Engineer: The binder covers a mostly helical surface of Plasmodium 4a-hydroxytetrahydrobiopterin dehydratase, formed by stretches near both ends of its chain. It is an antibody Fv.

The target sequence is: MIIFDKNKINTLIPLWNYKIKENCYNYIERKIIFPSFSQAWKFMNEISEHNEKINHHCKYINDYNKVKIKIYTHTLKDITEKDIKLANIIDDTLKNYDHEIKKEKTINK

The starting design is: VH: QVQLVQSGAEVKKPGASVKVSCKASGYTFTDYSINWVRQAPGQGLEWMGEIRIFIGLIYYDEKFQGRVTMTRDTSISTAYMELSRLRSDDTAVYYCARDTLPGIEAAEYWGQGTTVTVSS VL: DIQMTQSPSFLSASVGDRVTITCRASQSVKKYLAWYQQKPEKAPKRLIYKANKLDSGVPSRFSGSGSGTEFTLTISSLQPEDFATYYCQQDVSKPRTFGQGTKLEIK

Structure prediction before any mutation:
């Protein structure tokens, strides 16, 4: 299983934030604001089906119309190709939803 | 400097298979995705599918009814598209194309195309 | 599947004309729309991505606008080298469908 560094993560999934929880684990995170709770819940429901299909899950933190998703590989306490795959699926799914990015990333042209 | 160089023209009979190659250079092959697009003579562009090279995530257009297989060999920076059970209406130019950002932005770089002719 | 319909399918215009090509989606594609130019026997060339962002090296006479279900490509002053077929493509969902194309001929 391959472990990813910040530079590779920024290249493969530029809309995600690489985070270090010192002395604990590394993870990727995306924060999303939806127009409504109903849309936020619909999104999480749709991603949950993908979680089951690929047998890889994430932490969902939902506050009304806000969703924060944290992904890492628990056994390695770091980011692997499984986390990148799930992040790609989430990015593809989000294209179908009206949403705001709580933290903007600079996208290279 | 980014280049996608495709394999040469092919003539096939109905029922056969064709495998088109797309060799990438000028960038880190595993960082991006490859799309396959075809164009029948005098017709428009038709998206066939994409492969995210590093993780092997693949999307196919269902209209090919399981006849298309997309693979890659990262050791030689080459993507492949194989179309089986060929029919005369599969006669087309087949293009590979790389996205600007993996899975986020439309294809910026295109191969030169591979002409596949299916005739009896 | 999201259907992309271009209008007109064929357009004849004179050098210097302002040309507008429309692309309509069967459901919202947000801003995930690209425009391509294709000359005979050549691979497509991307002109515009994310509905209104011009690729580097593309002349400033080209512009894109729209969001949701209706998009336009505009050539402000048509040049002889703009003779080509133009395609829109949505990139919000798979399959990433193209419009049927608009063939632009110079009078």
């Amino acid at each position: 299983m391959i472990i990813f560094d910040k530079n590779k993560i920024n290249t493969l999934i530029p809309l995600w934030n690489y985070k270090i929880k010192e002395n604990c684990y590394n993870y990727i995170e995306r924060k999303i604001i939806f127009p409504s709770f109903s849309q936020a819940w619909k999104f999480m429901n749709e991603i949950s089906e993908h979680n089951e299909k690929i047998n890889h899950h994430c932490k969902y933190i939902n506050d009304y119309n806000k969703v924060k998703i944290k992904i890492y590989t628990h056994t390695l306490k770091d980011i692997t190709e499984k986390d990148i795959k799930l992040a790609n699926i989430i990015d593809d799914t989000l294209k179908n939803y009206d949403h705001e990015i709580k933290k903007e990333k600079t996208i290279n042209k | 400097q980014v280049q996608l160089v495709q394999s040469g023209a092919e003539v096939k009979k109905p029922g056969a298979s064709v495998k088109v190659s797309c060799k990438a250079s000028g960038y880190t092959f595993t960082d991006y995705s490859i799309n396959w697009v075809r164009q029948a003579p005098g017709q428009g562009l038709e998206w066939m599918g994409e492969i995210r090279i590093f993780i092997g995530l693949i999307y196919y257009d269902e209209k090919f009814q399981g006849r298309v297989t997309m693979t890659r060999d990262t050791s030689i920076s080459t993507a492949y598209m194989e179309l089986s059970r060929l029919r005369s209406d599969d006669t087309a130019v087949y293009y590979c194309a790389r996205d600007t950002l993996p899975g986020i932005e439309a294809a910026e770089y295109w191969g030169q195309g591979t002409t596949v002719t299916v005739s009896s | 599947d999201i259907q992309m319909t271009q209008s007109p399918s064929f357009l004849s215009a004179s050098v210097g004309d302002r040309v507008t090509i429309t692309c309509r989606a069967s459901q919202s594609v947000k801003k995930y729309l690209a425009w391509y130019q294709q000359k005979p026997e050549k691979a497509p060339k991307r002109l515009i991505y994310k509905a209104n962002k011009l690729d580097s090296g593309v002349p400033s006479r080209f512009s894109g606008s729209g969001s949701g279900t209706e998009f336009t490509l505009t050539i402000s002053s048509l040049q002889p080298e703009d003779f080509a077929t133009y395609y829109c493509q949505q990139d919000v969902s798979k399959p990433r469908t193209f419009g049927q194309g608009t063939k632009l001929e110079i009078k």

What does that surface offer?

Analyst: Hydrophobic residues such as L12, P14 and I84, among charged ones such as K8, K85, D92, K95 and D98. Binder residues carry HC or LC for heavy or light chain, and unprefixed residues are the target's. Numbering is sequential along each chain. All structures and outcomes here are predictions from a structural model, plausible but unverified by measurement.

Engineer: In the first trial, does LC K30Q weaken binding?

Analyst: Yes, it is predicted to. LC K30, in CDR-L1, rests against Y97 and D98 and forms a salt bridge with D98. The glutamine variant cannot be placed reliably, so its contacts are unknown, but the lost charge is a likely cause. The starting design remains the running best.

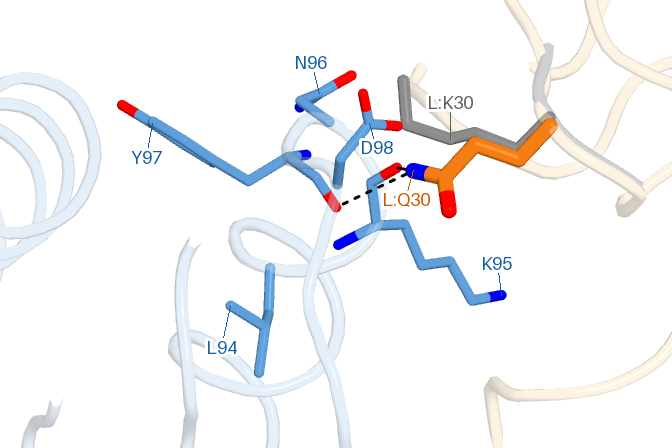
LC K30Q beside target K95, Y97 and D98, with the old side chain gray, the new one orange and target residues blue. The close-ups each come from a single predicted structure, whose polar contacts are dashed; only those that persist from model to model count as bonds in the text.

Engineer: Is HC L101G predicted to strengthen or weaken binding?

Analyst: Neither; predicted binding stays about the same. The CDR-H3 leucine only grazes N108, and glycine makes no lasting contact. Nearby, HC P102 replaces HC I104 against P14, while HC E105 pairs with K95 but approaches the like-charged D92. These shifts may cancel out, and the swap is not kept.

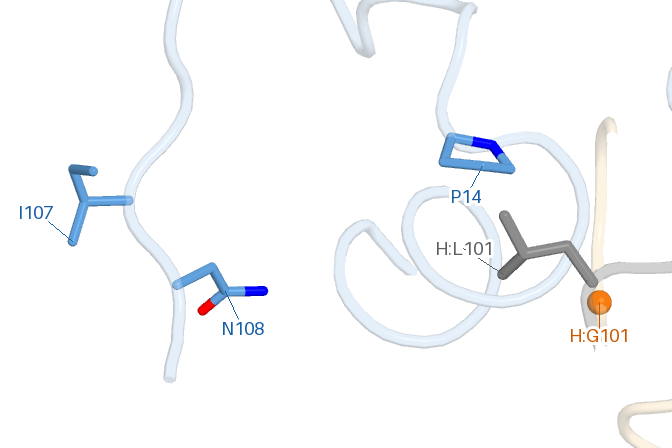
HC L101G with target P14, I107 and N108.

Engineer: Does the HC R52N variant bind more tightly than the running best?

Analyst: No, it is predicted to bind far less tightly. HC R52, in CDR-H2, lies against N88, hydrogen-bonds to it and forms a salt bridge with D92. No dependable binding arrangement emerges with asparagine, which probably lacks the reach and charge to hold D92.

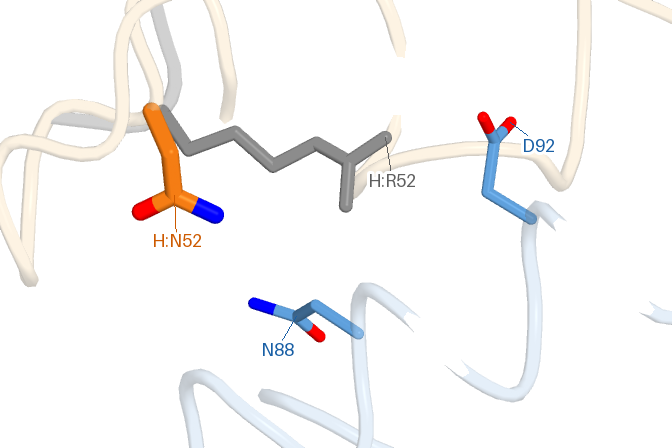
HC R52N with target N88 and D92.

Engineer: Tell me whether HC I104Q affects binding.

Analyst: It doesn't appear to in this prediction. The CDR-H3 isoleucine sits against P14 and L15, whereas glutamine only brushes L15, D91 and K95. That hydrophobic contact seems dispensable here, but with nothing gained, the running best stands.

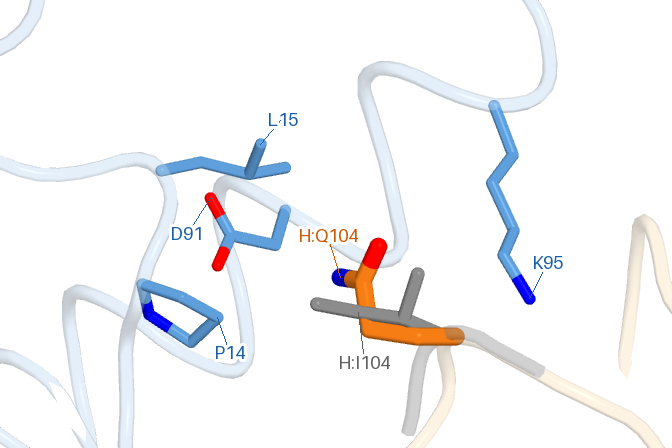
HC I104Q with target P14, L15, D91 and K95.

Engineer: Does HC I55R weaken binding?

Analyst: Yes, predicted binding falls sharply. This CDR-H2 isoleucine nestles against I84 and K85, and the arginine variant has no trustworthy placement. A long, positive side chain plausibly fits badly beside a hydrophobic residue and a lysine.

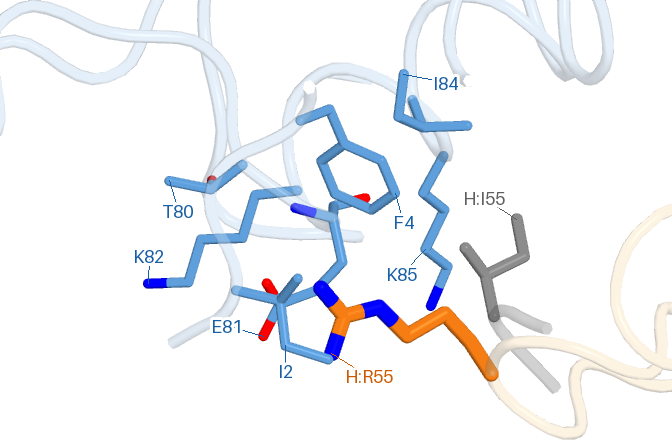
HC I55R, laid onto the earlier design's pose, with target E81, I84 and K85.

Engineer: Is LC K30R expected to strengthen or weaken binding?

Analyst: It is predicted to strengthen it. Arginine keeps the salt bridge with D98, trades contact with Y97 for N96, and adds a hydrogen bond to the K95 backbone. Its guanidinium group has several hydrogen-bond donors, which may let it serve the acid and the backbone together. This becomes the running best.

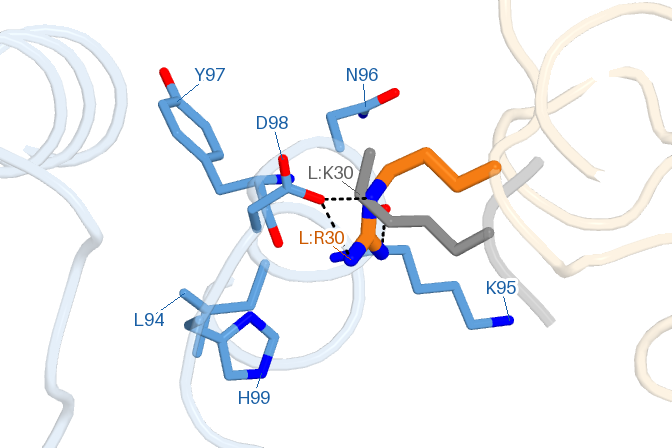
LC K30R with target K95, N96, Y97 and D98.

Engineer: Does adding HC F54L make binding tighter than in the running best?

Analyst: No, modelled binding is about as tight. The CDR-H2 phenylalanine touches F4, K8 and L12. Leucine retains F4 and L12, while HC I55 picks up E81. A smaller hydrophobic side chain seems sufficient, but the swap is not carried forward.

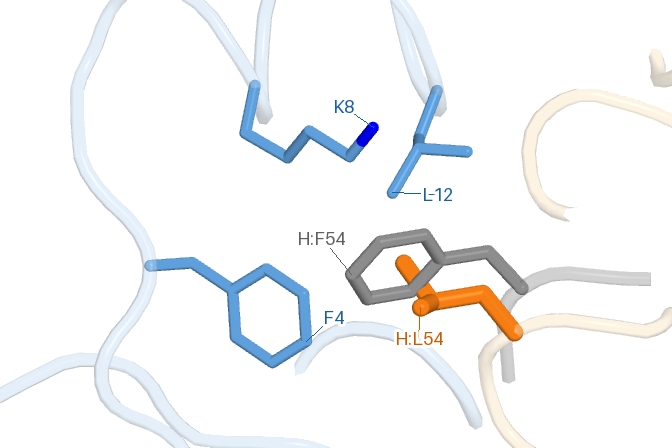
HC F54L with target F4, K8 and L12.

Engineer: Tell me whether HC I55V affects binding.

Analyst: It seems to: predicted binding improves. Isoleucine contacts I84, K85 and N88; valine contacts E81, I84 and K85. Elsewhere, HC T30 gains a hydrogen bond to K8, HC F54 moves from F4 to I3, and HC L57 leaves N88. Trimming one carbon while staying hydrophobic may let the heavy chain settle better. The swap joins LC K30R in the running best.

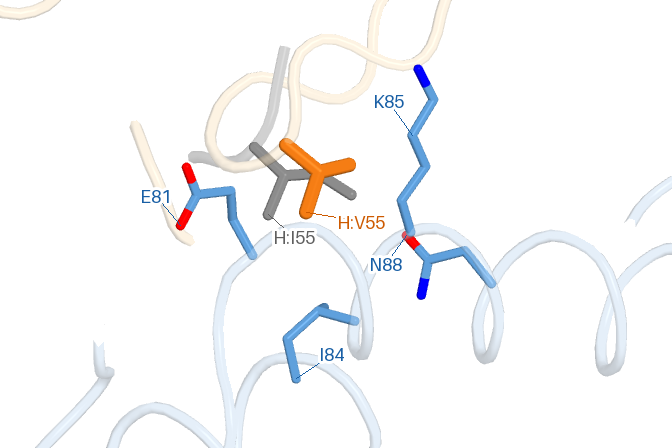
HC I55V with target E81, I84, K85 and N88.

Engineer: Does HC L101F weaken binding?

Analyst: Yes, by a large margin in the prediction. In the running best, HC L101 now leans on L12, whereas phenylalanine finds no stable contact. HC L57 also loses I89, and HC F54 returns from I3 to F4, although HC G103 and LC K94 gain polar contacts. Since glycine is tolerated in the starting design, excess bulk is a likelier cause than the loss of leucine alone.

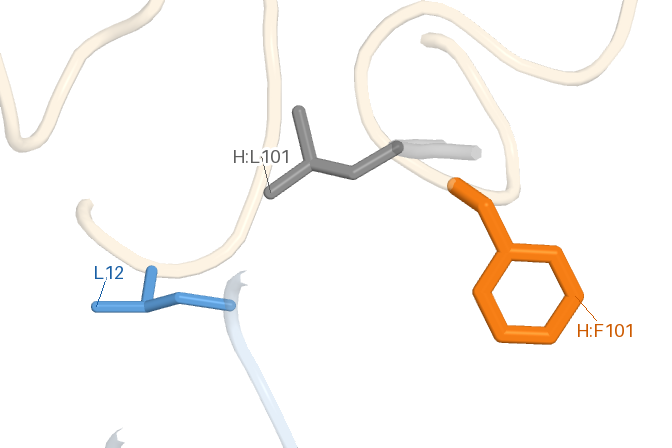
HC L101F with target L12.

Engineer: Is LC K94T predicted to strengthen or weaken binding?

Analyst: Neither; computed binding hardly changes. This CDR-L3 lysine pairs with D92 in the starting design, but now sits near the like-charged K95. Threonine has no persistent contact, and LC R30 gains contact with Y97. Removing the apparent repulsion brings no clear benefit, so lysine stays.

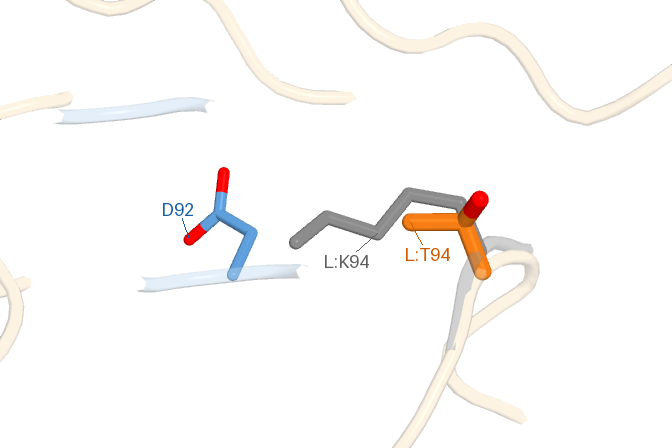
LC K94T with target D92.

Engineer: When HC R52N is made in the current running best, does the variant bind more tightly?

Analyst: No, again far less tightly in the prediction. Arginine's salt bridge with D92 disappears, and asparagine only skims N88. HC Y59 loses its hydrogen bond to D92, and HC P102 loses D91. LC K94 and LC R96 form salt bridges with D92 instead, though LC R96 also nears K95. Apparently it matters where D92's partner sits.

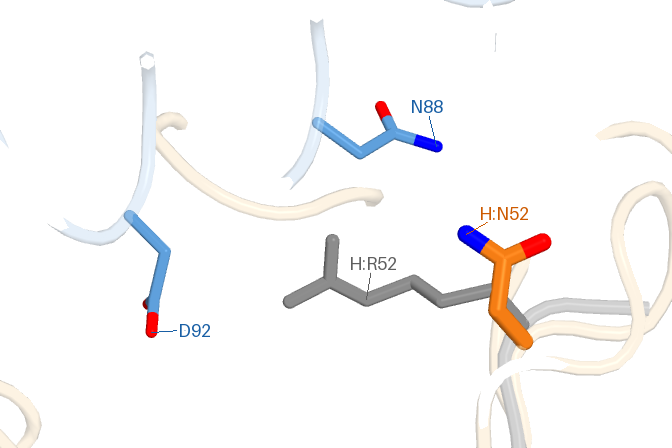
HC R52N with target N88 and D92.

Engineer: Tell me whether HC P102V affects binding.

Analyst: It doesn't appear to, as modelled. Proline and valine both rest against D91, suggesting that this CDR-H3 contact does not need proline's ring. The running best is unchanged.

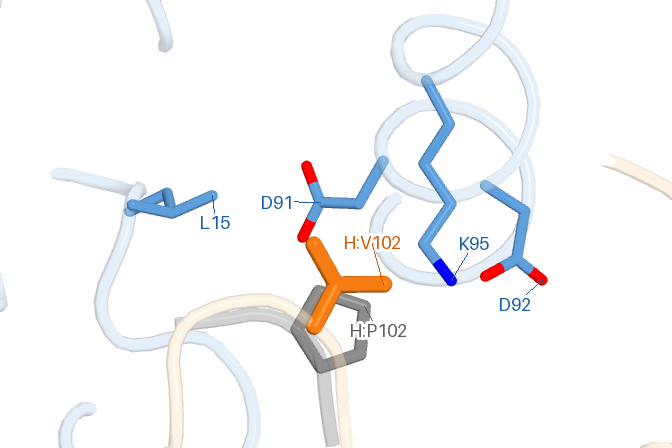
HC P102V with target L15, D91, D92 and K95.

Engineer: Does LC R30Y weaken binding?

Analyst: Yes, it is predicted to weaken it greatly. Arginine now hydrogen-bonds to the backbones of K95 and Y97 while pairing with D98. Tyrosine lies along N96, Y97 and D98 and bonds to the N96 backbone, but cannot form the salt bridge. HC T30 also loses K8, and HC L101 loses L12. Together with the glutamine trial, this suggests that the position needs positive charge.

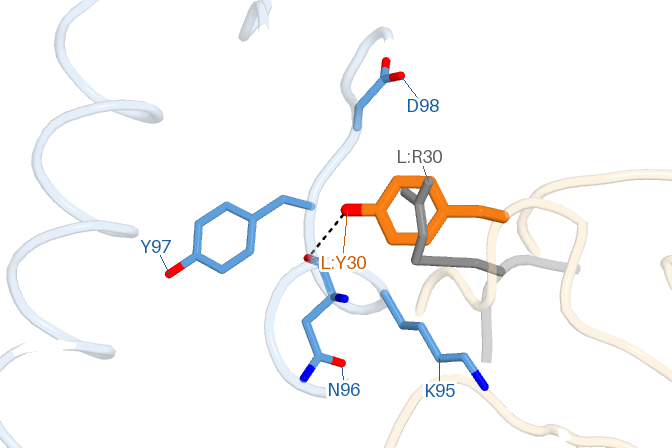
LC R30Y with target K95, N96, Y97 and D98.

Engineer: On the current running best, is HC I104Q predicted to strengthen or weaken binding?

Analyst: Predicted to strengthen it. Isoleucine here touches P14; glutamine keeps that contact and adds a hydrogen bond to the T11 backbone, although HC L57 loses K85. The same swap is neutral in the starting design, so the intervening swaps may position the loop to make this bond. It is carried into the running best.

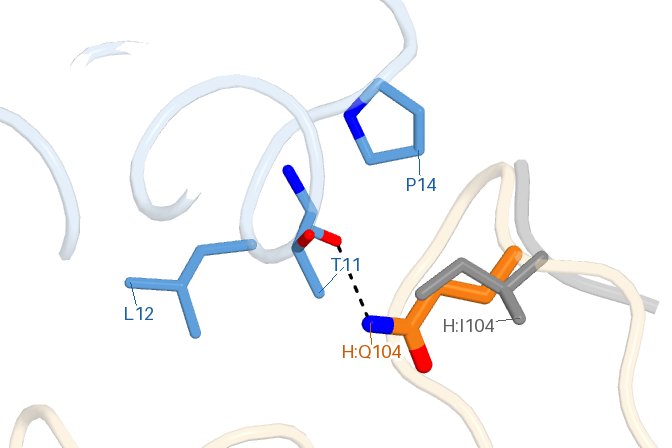
HC I104Q with target T11, L12 and P14.

Engineer: Does the LC R30K variant bind more tightly than the running best?

Analyst: No, it is expected to bind less tightly. Lysine keeps the D98 salt bridge and the Y97 backbone bond, but loses the bond to the K95 backbone. HC P102 and HC Q104 also slip off D91 and P14, respectively, while HC L57 regains K85. Charge seems to supply only part of arginine's advantage.

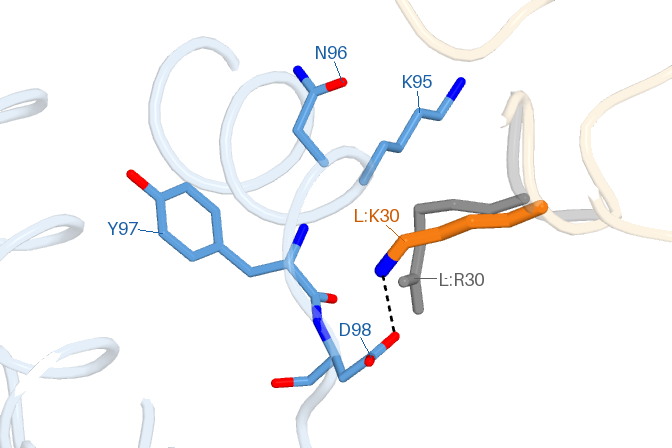
LC R30K with target K95, N96, Y97 and D98.

Engineer: Tell me whether HC Q104W affects binding.

Analyst: It seems to: predicted binding weakens. Tryptophan settles against L15 and K95, giving up glutamine's bond to T11 and its contact with P14. HC L57 regains K85, but HC L101 loses L12 and LC R96 approaches the like-charged K95. The large ring may push the loop out of its better position.

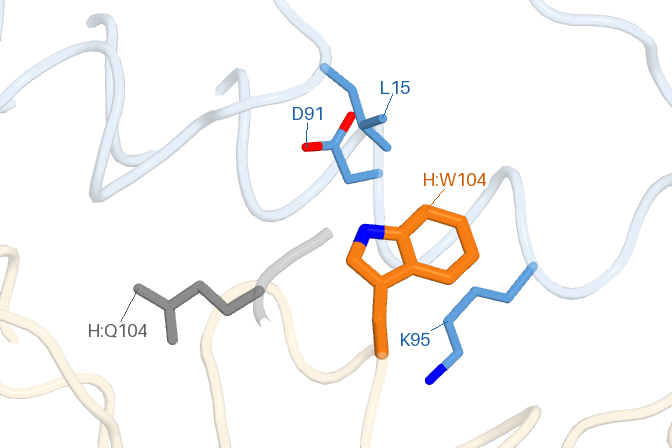
HC Q104W, with the old binder laid onto the new pose, beside target L15, D91 and K95.

Engineer: Which design is best overall?

Analyst: The one carrying LC K30R, HC I55V and HC I104Q. It is predicted to bind far better than the starting design, and its interface is modelled with confidence.

Its sequence is: VH: QVQLVQSGAEVKKPGASVKVSCKASGYTFTDYSINWVRQAPGQGLEWMGEIRIFVGLIYYDEKFQGRVTMTRDTSISTAYMELSRLRSDDTAVYYCARDTLPGQEAAEYWGQGTTVTVSS VL: DIQMTQSPSFLSASVGDRVTITCRASQSVRKYLAWYQQKPEKAPKRLIYKANKLDSGVPSRFSGSGSGTEFTLTISSLQPEDFATYYCQQDVSKPRTFGQGTKLEIK

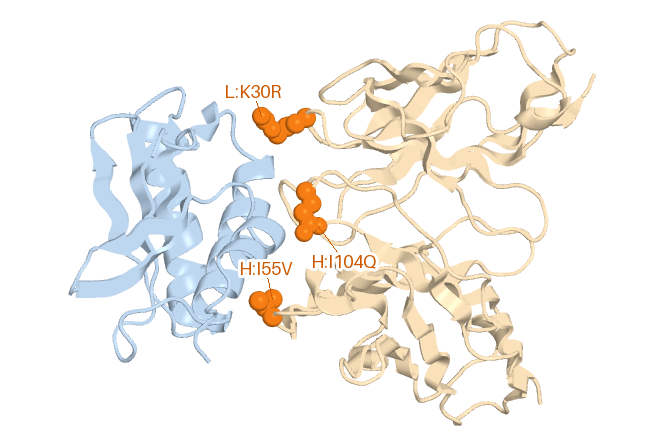
The final complex, with the target pale blue, the binder pale orange and the side chains that differ from the start as orange spheres.

Engineer: What does this target want from a binder?

Analyst: The predictions favor arginines facing its acids: HC R52 at D92, and LC R30 at D98 and the adjoining backbone. They favor a compact hydrophobic side chain at HC 55 against I84 and K85, and glutamine at HC 104 when it can reach the T11 backbone. HC 54 accepts phenylalanine or leucine near L12, HC 102 proline or valine, and LC 94 lysine or threonine.

The modelled interface also has HC T30 and HC D31 holding K8, HC Y59 bonding to D92, and LC Y32, LC D91 and LC V92 surrounding K95, though no trial tests those positions.

The predictions argue against removing the positive charge at HC 52 or LC 30, putting a long, positive side chain at HC 55, or placing bulky aromatics at HC 101 or HC 104.